The binder, an antibody Fv, covers a patch of Prosthecochloris acylphosphatase where a helix bearing both hydrophobic and basic side chains lies beside the C-terminal strand.

Target sequence: MEKRVRAEVSGRVQGVGFRMFIFQKAIRLGLVGQVGNLDNGNVAIDVQGSEELVTKLLEAAHSGPPAATVSDITVQPLPLDMAVRDFIITA

Starting binder: VH: QVQLVQSGAEVKKPGASVKVSCKASGYDFLFAYIHWVRQAPGQGLEWMGYIAVYSGNPKYNEKFKGKATMTSDTSASTAYMELSSLRSDDTAVYYCARLDPETFGFEYWGQGTTVTVSS VL: DIVMTQSPSTLSASVGDRVTITCKASQSVSNNLAWYQQKPGKAPKLLISDASTLQSGVPSRFSGSGSGTEFTLTISSLQPDDFATYFCQQYKDLPFTFGQGTKLEIK

This is the structural model for those sequences.
Amino acid sequence: MEKRVRAEVSGRVQGVGFRMFIFQKAIRLGLVGQVGNLDNGNVAIDVQGSEELVTKLLEAAHSGPPAATVSDITVQPLPLDMAVRDFIITA
Amino acid sequence: QVQLVQSGAEVKKPGASVKVSCKASGYDFLFAYIHWVRQAPGQGLEWMGYIAVYSGNPKYNEKFKGKATMTSDTSASTAYMELSSLRSDDTAVYYCARLDPETFGFEYWGQGTTVTVSS
Amino acid sequence: DIVMTQSPSTLSASVGDRVTITCKASQSVSNNLAWYQQKPGKAPKLLISDASTLQSGVPSRFSGSGSGTEFTLTISSLQPDDFATYFCQQYKDLPFTFGQGTKLEIK
Repeated sequence: MEKRVRAEVSGRVQGVGFRMFIFQKAIRLGLVGQVGNLDNGNVAIDVQGSEELVTKLLEAAHSGPPAATVSDITVQPLPLDMAVRDFIITA
Repeated sequence: QVQLVQSGAEVKKPGASVKVSCKASGYDFLFAYIHWVRQAPGQGLEWMGYIAVYSGNPKYNEKFKGKATMTSDTSASTAYMELSSLRSDDTAVYYCARLDPETFGFEYWGQGTTVTVSS
Repeated sequence: DIVMTQSPSTLSASVGDRVTITCKASQSVSNNLAWYQQKPGKAPKLLISDASTLQSGVPSRFSGSGSGTEFTLTISSLQPDDFATYFCQQYKDLPFTFGQGTKLEIK
């Protein structure tokens, strides 16, 4: 089943390799979407793919890369967007 | 250590084409975005586009659509840019560069490839 | 496209001087701005990212400031190695765009 979510990750998550960590994991899982920094210091993940693989990405996001400290992740469902064909990092 | 090594200088006549290569090492090429930037003689820098290696999908600056074709060969860890229908105003140094996803700056650059188009 | 405009186009200065180069964007680029140094015959070298973050190995006499539409690069005490051309570049939106450059010449 295809699923799309927006996750907002809070904690010490900017400037610690978090976006690259998510990008690499998403590519290896075959997911599409994007990850970027928010002005409030959080990281936003917009990810789409099979429910199983989206869940695996969100599980990885809770751990993050070694330099990160994740304090919370909030998740919202989003409508599917079948025009999205890549996973990108935004600034 | 990331390193980008480009093919050598080219001299072409108007109407010809040229293919510039950019061989990457010291980083996992699959995750790379390889960007191309041109610099005409005595001029500034102009972003031309990129190739996303994992997908093979290019993204072009609209100015260079139809002029440039960007590709990659993952097995050779090499990105390519082909310029078609060369004109004298295509004379420039062409750089490949890698964006560092943490800093979002172009931290790594090839040495540049001079393409000279003269009749 | 976001137009990046640098001033001045050419700057003459002496070793030991403090210099400031400005860069203005035609619309907000938030903090998504980089500064590069380029010497003749060489590829650009990244000095600063995120408007103010100094890259590893870049001397501390270089600093960046600003956000939104106006940015500055400051060299607090010029050294002989600093005479070069400097470019700003926005990476907020595609296409990425560079300023036209500022040539820093010895007086």

Binder residues carry H: or L: for the heavy or light chain and are numbered sequentially along each, while residues without a prefix are the target's. All structures, and all verdicts on whether a mutation helps or hurts, are computed rather than measured. Each mutant is made from the template, the best design so far.

What happens with H:F31->G and L:Y91->R, when the phenylalanine rests on F23, Q24, I27 and R28 and the tyrosine on A91? The mutant is predicted to bind more weakly, and it cannot be reliably placed on the target. Glycine probably gives up the packing against the helix, though the arginine may also contribute.

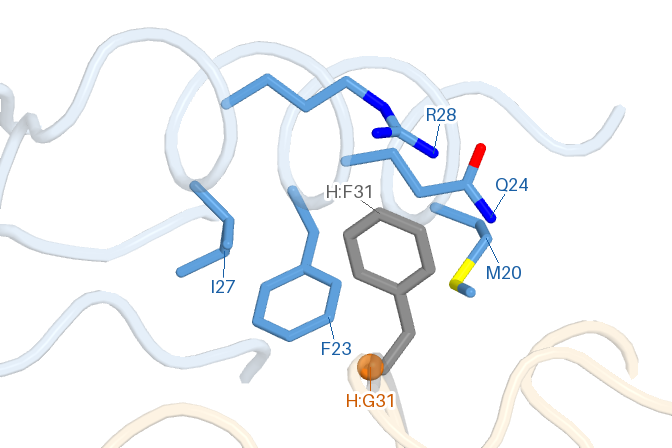
H:F31->G is overlaid on the template's pose near F23, Q24, I27 and R28, with the old residue gray, the new one orange and the target blue. Throughout, dashed lines are the polar contacts of just the one model drawn; the text goes by what most predictions agree on, which may be fewer bonds.

How does L:Y91->R, beside A91, fare with H:Y54->K, which replaces a ring that contacts F23, I27 and D86 and hydrogen-bonds to the F87 backbone? Predicted affinity is lower, with no dependable pose. Lysine may be a poor substitute for the ring, but the arginine shared with the previous mutant is equally suspect.

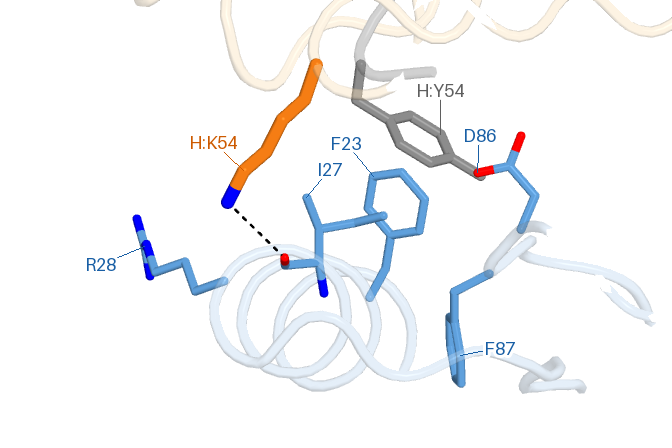
H:Y54->K is shown with F23, I27, D86 and F87.

H:E102 hydrogen-bonds to the backbone of G15 and V16 and, through its own backbone, to R19, while H:F104 lies along I89, T90 and A91. What do H:E102->Q and H:F104->L do? They are predicted to impair binding, and the new contacts are uncertain. Losing a negative charge near R19 and the loop's backbone amides is one plausible cause.

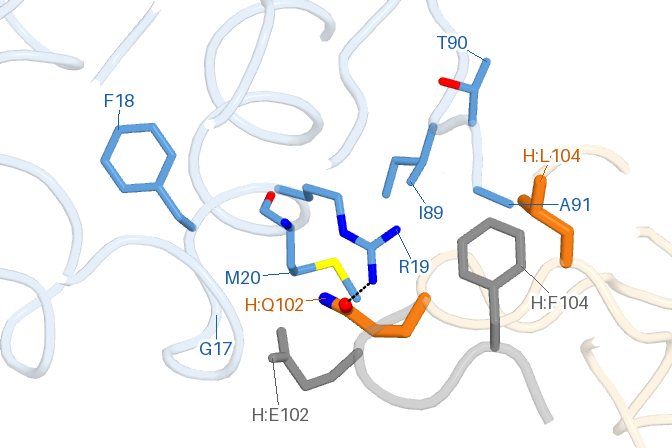
H:E102->Q and H:F104->L appear with R19, I89, T90 and A91.

What about H:F31->E on the helix from F23 to R28, H:P101->D against M20, and L:S30->N, where the serine only grazes D39? The combination is predicted to be deleterious and yields no trustworthy complex. Both new carboxylates would face hydrophobic side chains, which probably cannot repay the cost of shedding water.

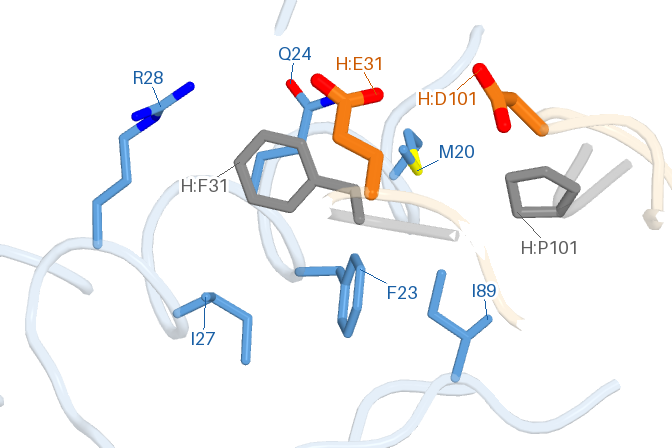
H:F31->E and H:P101->D are overlaid on the template's pose beside M20, F23, I27 and R28.

H:Y33 touches F23 and hydrogen-bonds to the F87 backbone, H:N57 bonds to D86, and H:F104 covers I89 through A91. How do H:Y33->V, H:N57->R and H:F104->M turn out? By the model, this mutant is less likely to bind, and its position is unresolved. Valine cannot supply the tyrosine's hydrogen bond, which may matter, although no mutation is isolated here.

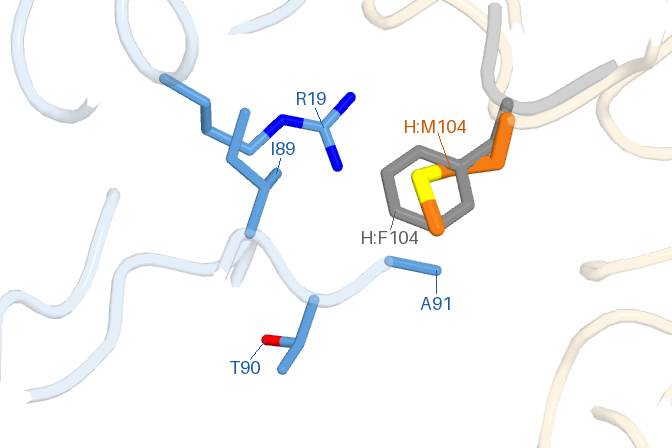
H:F104->M is set on the template's pose near I89, T90 and A91.

H:A32 has no stable contact, H:Y54 meets F23, I27, D86 and F87, and H:P101 touches M20. What follows from H:A32->Y, H:Y54->H and H:P101->L? The mutant is predicted to bind far more tightly and becomes the template. H:L101 reaches M20, F23 and I89, H:H54 rests on I27 and hydrogen-bonds to D86, and H:Y32 brushes Q24. Meanwhile H:F31 loses F23, and H:N57 its bond to D86. Leucine bridging the hydrophobic faces of helix and strand is an appealing explanation, but the credit belongs to the set.

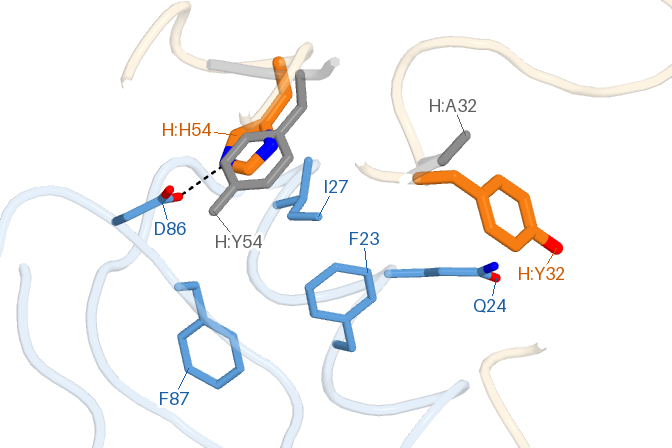
H:Y54->H and H:A32->Y are shown with F23, Q24, I27 and D86.

With H:F31 now against Q24, I27 and R28, and H:S55 just reaching D86, what do H:F31->S and H:S55->K bring? Predicted affinity is much lower, and no convincing pose emerges. Serine, like glycine, is probably too small to cover the helix, and any attraction between lysine and D86 seems not to compensate.

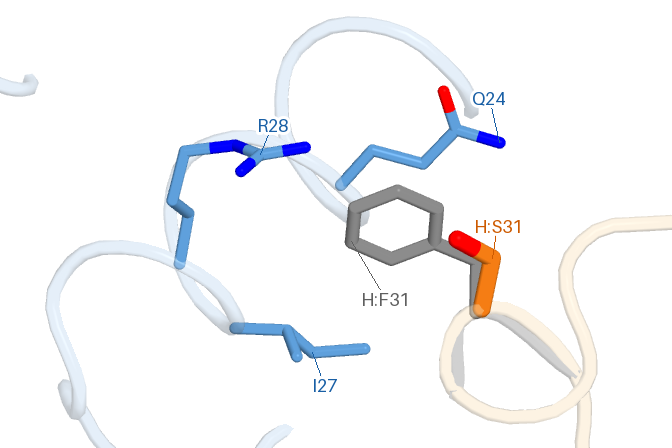
H:F31->S is overlaid on the template's pose by Q24, I27 and R28.

Suppose H:H54->I replaces the histidine at I27 and D86, and H:L101->D the leucine on M20, F23 and I89. What results? The pair is predicted to impair binding severely, leaving the interface undefined. Aspartate at H:101 again accompanies a loss, suggesting that this hydrophobic patch tolerates a carboxylate poorly.

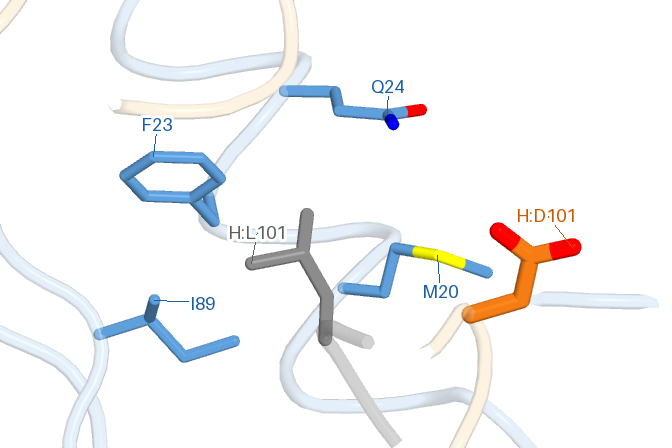
H:L101->D is placed on the template's pose among M20, F23, Q24 and I89.

What if H:F31->L and H:F104->L replace the rings lying on Q24, I27 and R28 and on I89, T90 and A91, respectively? Predicted affinity is higher, and both mutations are kept. The leucines retain those contacts, and the H:L31 backbone hydrogen-bonds to Q24. H:Y50 gains packing and a hydrogen bond with D86, and H:L101 reaches Q24, while H:H54 loses its D86 bond and H:E102 its packing against G15. Smaller side chains may let the loops settle differently. The earlier loss with H:F104->L may therefore reflect H:E102->Q or the older template.

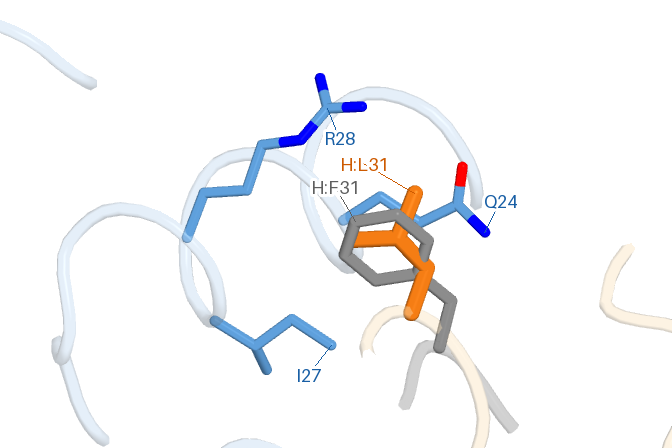
H:F31->L is shown against Q24, I27 and R28.

H:H54 now leans on I27, and L:Y91 on A91. How do H:H54->I and L:Y91->N fare? They are predicted to be beneficial and join the template. H:I54 contacts I27 and R28, whereas L:N91 has no lasting target contact. H:D28 gains a salt bridge to R28, and H:Y33 picks up I27 as H:L31 releases it. Isoleucine plausibly suits I27 and the aliphatic stem of R28. Its presence here also points to H:L101->D as the likelier culprit in their earlier pairing.

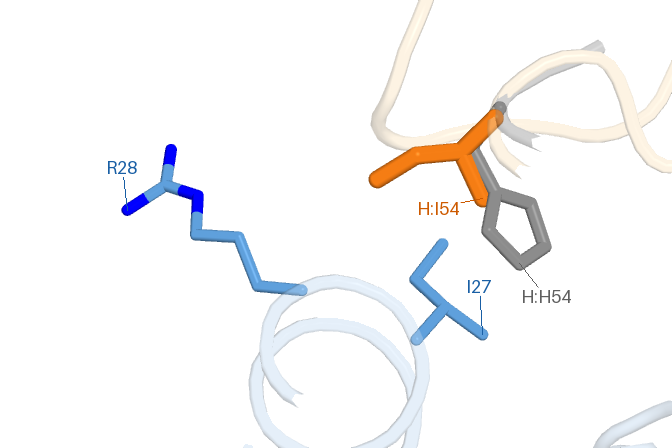
H:H54->I appears beside I27 and R28.

H:Y32 skims M20, Q24 and I27, H:L104 covers I89 through A91, and L:N32 touches A91. What comes of H:Y32->V, H:L104->D and L:N32->D? The mutant is predicted to bind far more weakly and has no reliable placement. The aspartates probably sacrifice hydrophobic packing, and they may repel the chain's terminal carboxylate at A91.

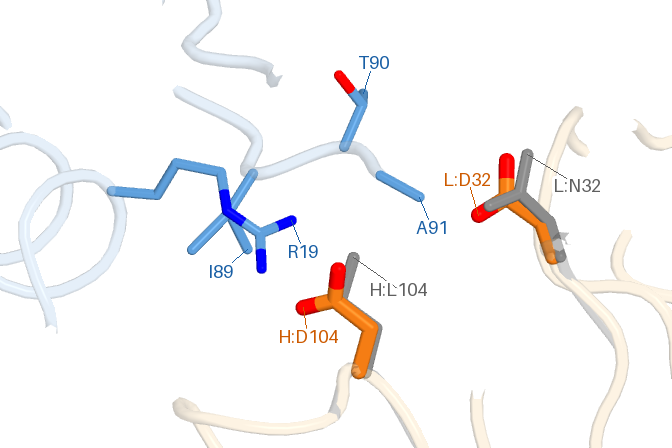
H:L104->D and L:N32->D are overlaid on the template's pose near I89, T90 and A91.

H:D28 pairs with R28, while H:L31 sits against Q24 and R28 with a backbone bond to Q24. What is the effect of H:D28->W and H:L31->V? They are predicted to be strongly deleterious, with no clear bound arrangement. Tryptophan cannot form the salt bridge, and the shorter valine may reach the helix less well.

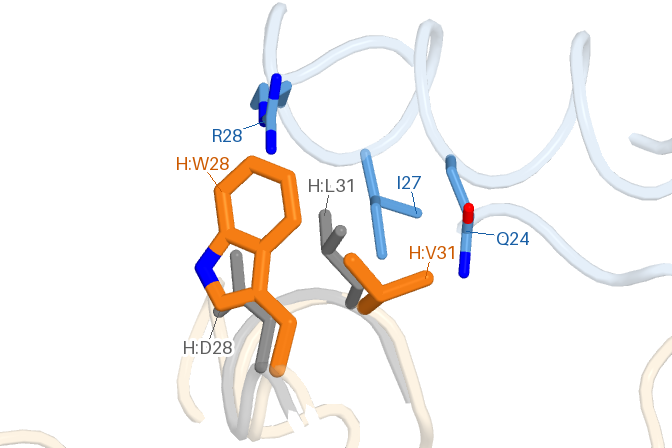
H:L31->V and H:D28->W are set on the template's pose by Q24, I27 and R28.

What happens when H:L31->F restores the ring at Q24 and R28, and L:N32->A trims the side chain touching A91? Predicted affinity is much lower. H:F31 keeps the leucine's contacts, but H:A32 scarcely reaches A91, and the salt bridges from H:D28 to R28 and from H:E102 to R19 disappear. Those losses may explain the drop, though the contacts do not reveal which mutation breaks the bridges.

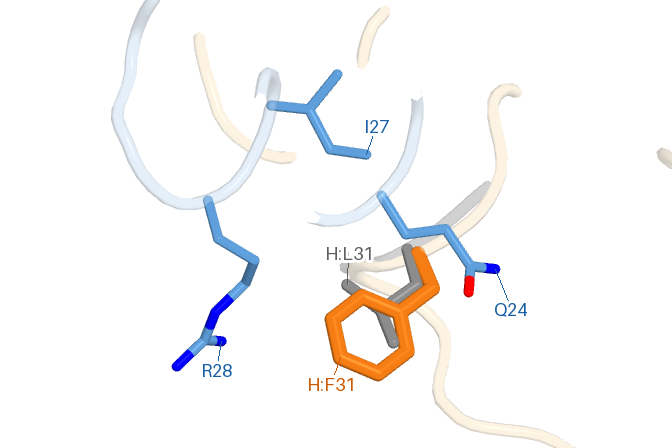
H:L31->F is shown with Q24, I27 and R28.

H:Y33 contacts F23, I27 and F87 and bonds to the F87 backbone, H:Y50 bonds to D86, and H:L104 lines I89 through A91. Where do H:Y33->E, H:Y50->F and H:L104->F lead? The model finds this mutant much less likely to bind and cannot position it with confidence. Removing both hydrogen-bonding hydroxyls, along with the ring at H:33, probably loosens the hold on the strand.

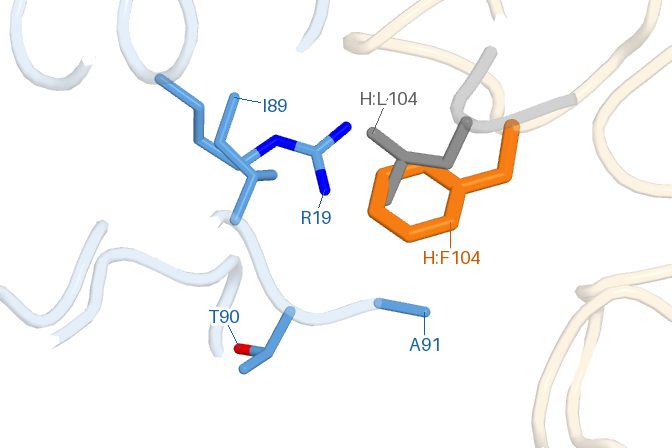
H:L104->F appears with R19, I89, T90 and A91.

H:Y32 lightly touches the helix, H:I54 meets I27 and R28, and H:L101 nestles among M20, F23, Q24 and I89. How do H:Y32->W, H:I54->F and H:L101->M compare? They are predicted to impair binding greatly, and no credible pose is found. All the replacements are hydrophobic, so a mismatch of size or shape is a reasonable guess.

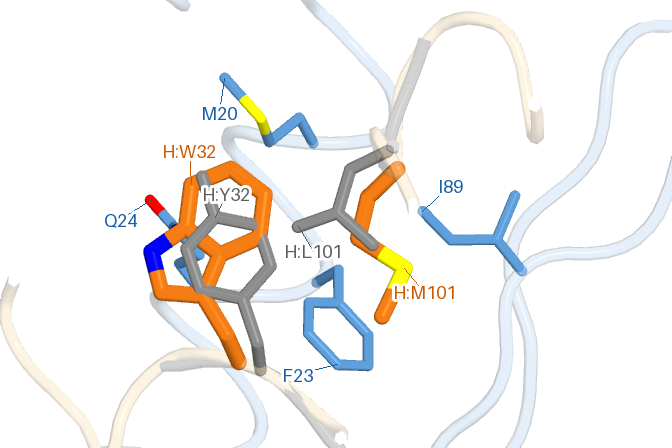
H:L101->M and H:Y32->W are shown with M20, F23, Q24 and I89.

The best design carries H:F31->L, H:A32->Y, H:Y54->I, H:P101->L, H:F104->L and L:Y91->N. It is predicted to bind far more tightly than the starting binder, through a confidently modelled interface.

Its sequence: VH: QVQLVQSGAEVKKPGASVKVSCKASGYDFLLYYIHWVRQAPGQGLEWMGYIAVISGNPKYNEKFKGKATMTSDTSASTAYMELSSLRSDDTAVYYCARLDLETLGFEYWGQGTTVTVSS VL: DIVMTQSPSTLSASVGDRVTITCKASQSVSNNLAWYQQKPGKAPKLLISDASTLQSGVPSRFSGSGSGTEFTLTISSLQPDDFATYFCQQNKDLPFTFGQGTKLEIK

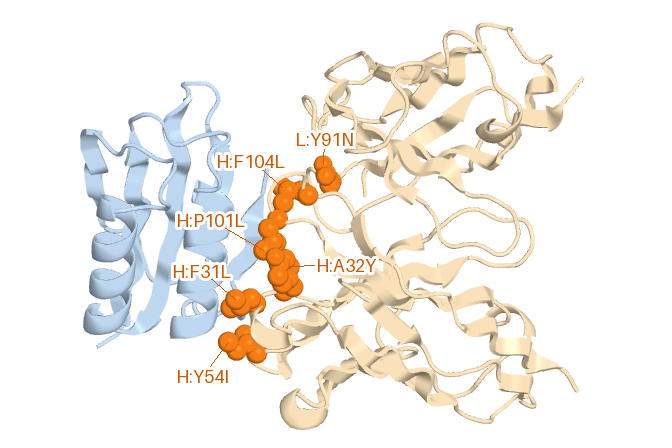
The whole final complex has the target in pale blue, the binder in pale orange and the mutated side chains as orange spheres.

Against this target, the predictions favor medium-sized aliphatic side chains: H:L101 between helix and strand, H:L31 and H:I54 on the helix around Q24, I27 and R28, and H:L104 along I89 to A91, with L:N32 beside it. Around these they favor polar anchors, namely tyrosines at H:33 and H:50 for the F87 backbone and D86, H:N57 for the R85 backbone, and acidic H:D28 and H:E102 for R28 and R19.

Because the mutations came in groups, each preference is an inference. With that caution, the predictions argue against carboxylates at H:31, H:101 or H:104, very small residues at H:31, bulky rings in place of the aliphatic side chains, and changes that remove the tyrosine hydrogen bonds or either salt bridge.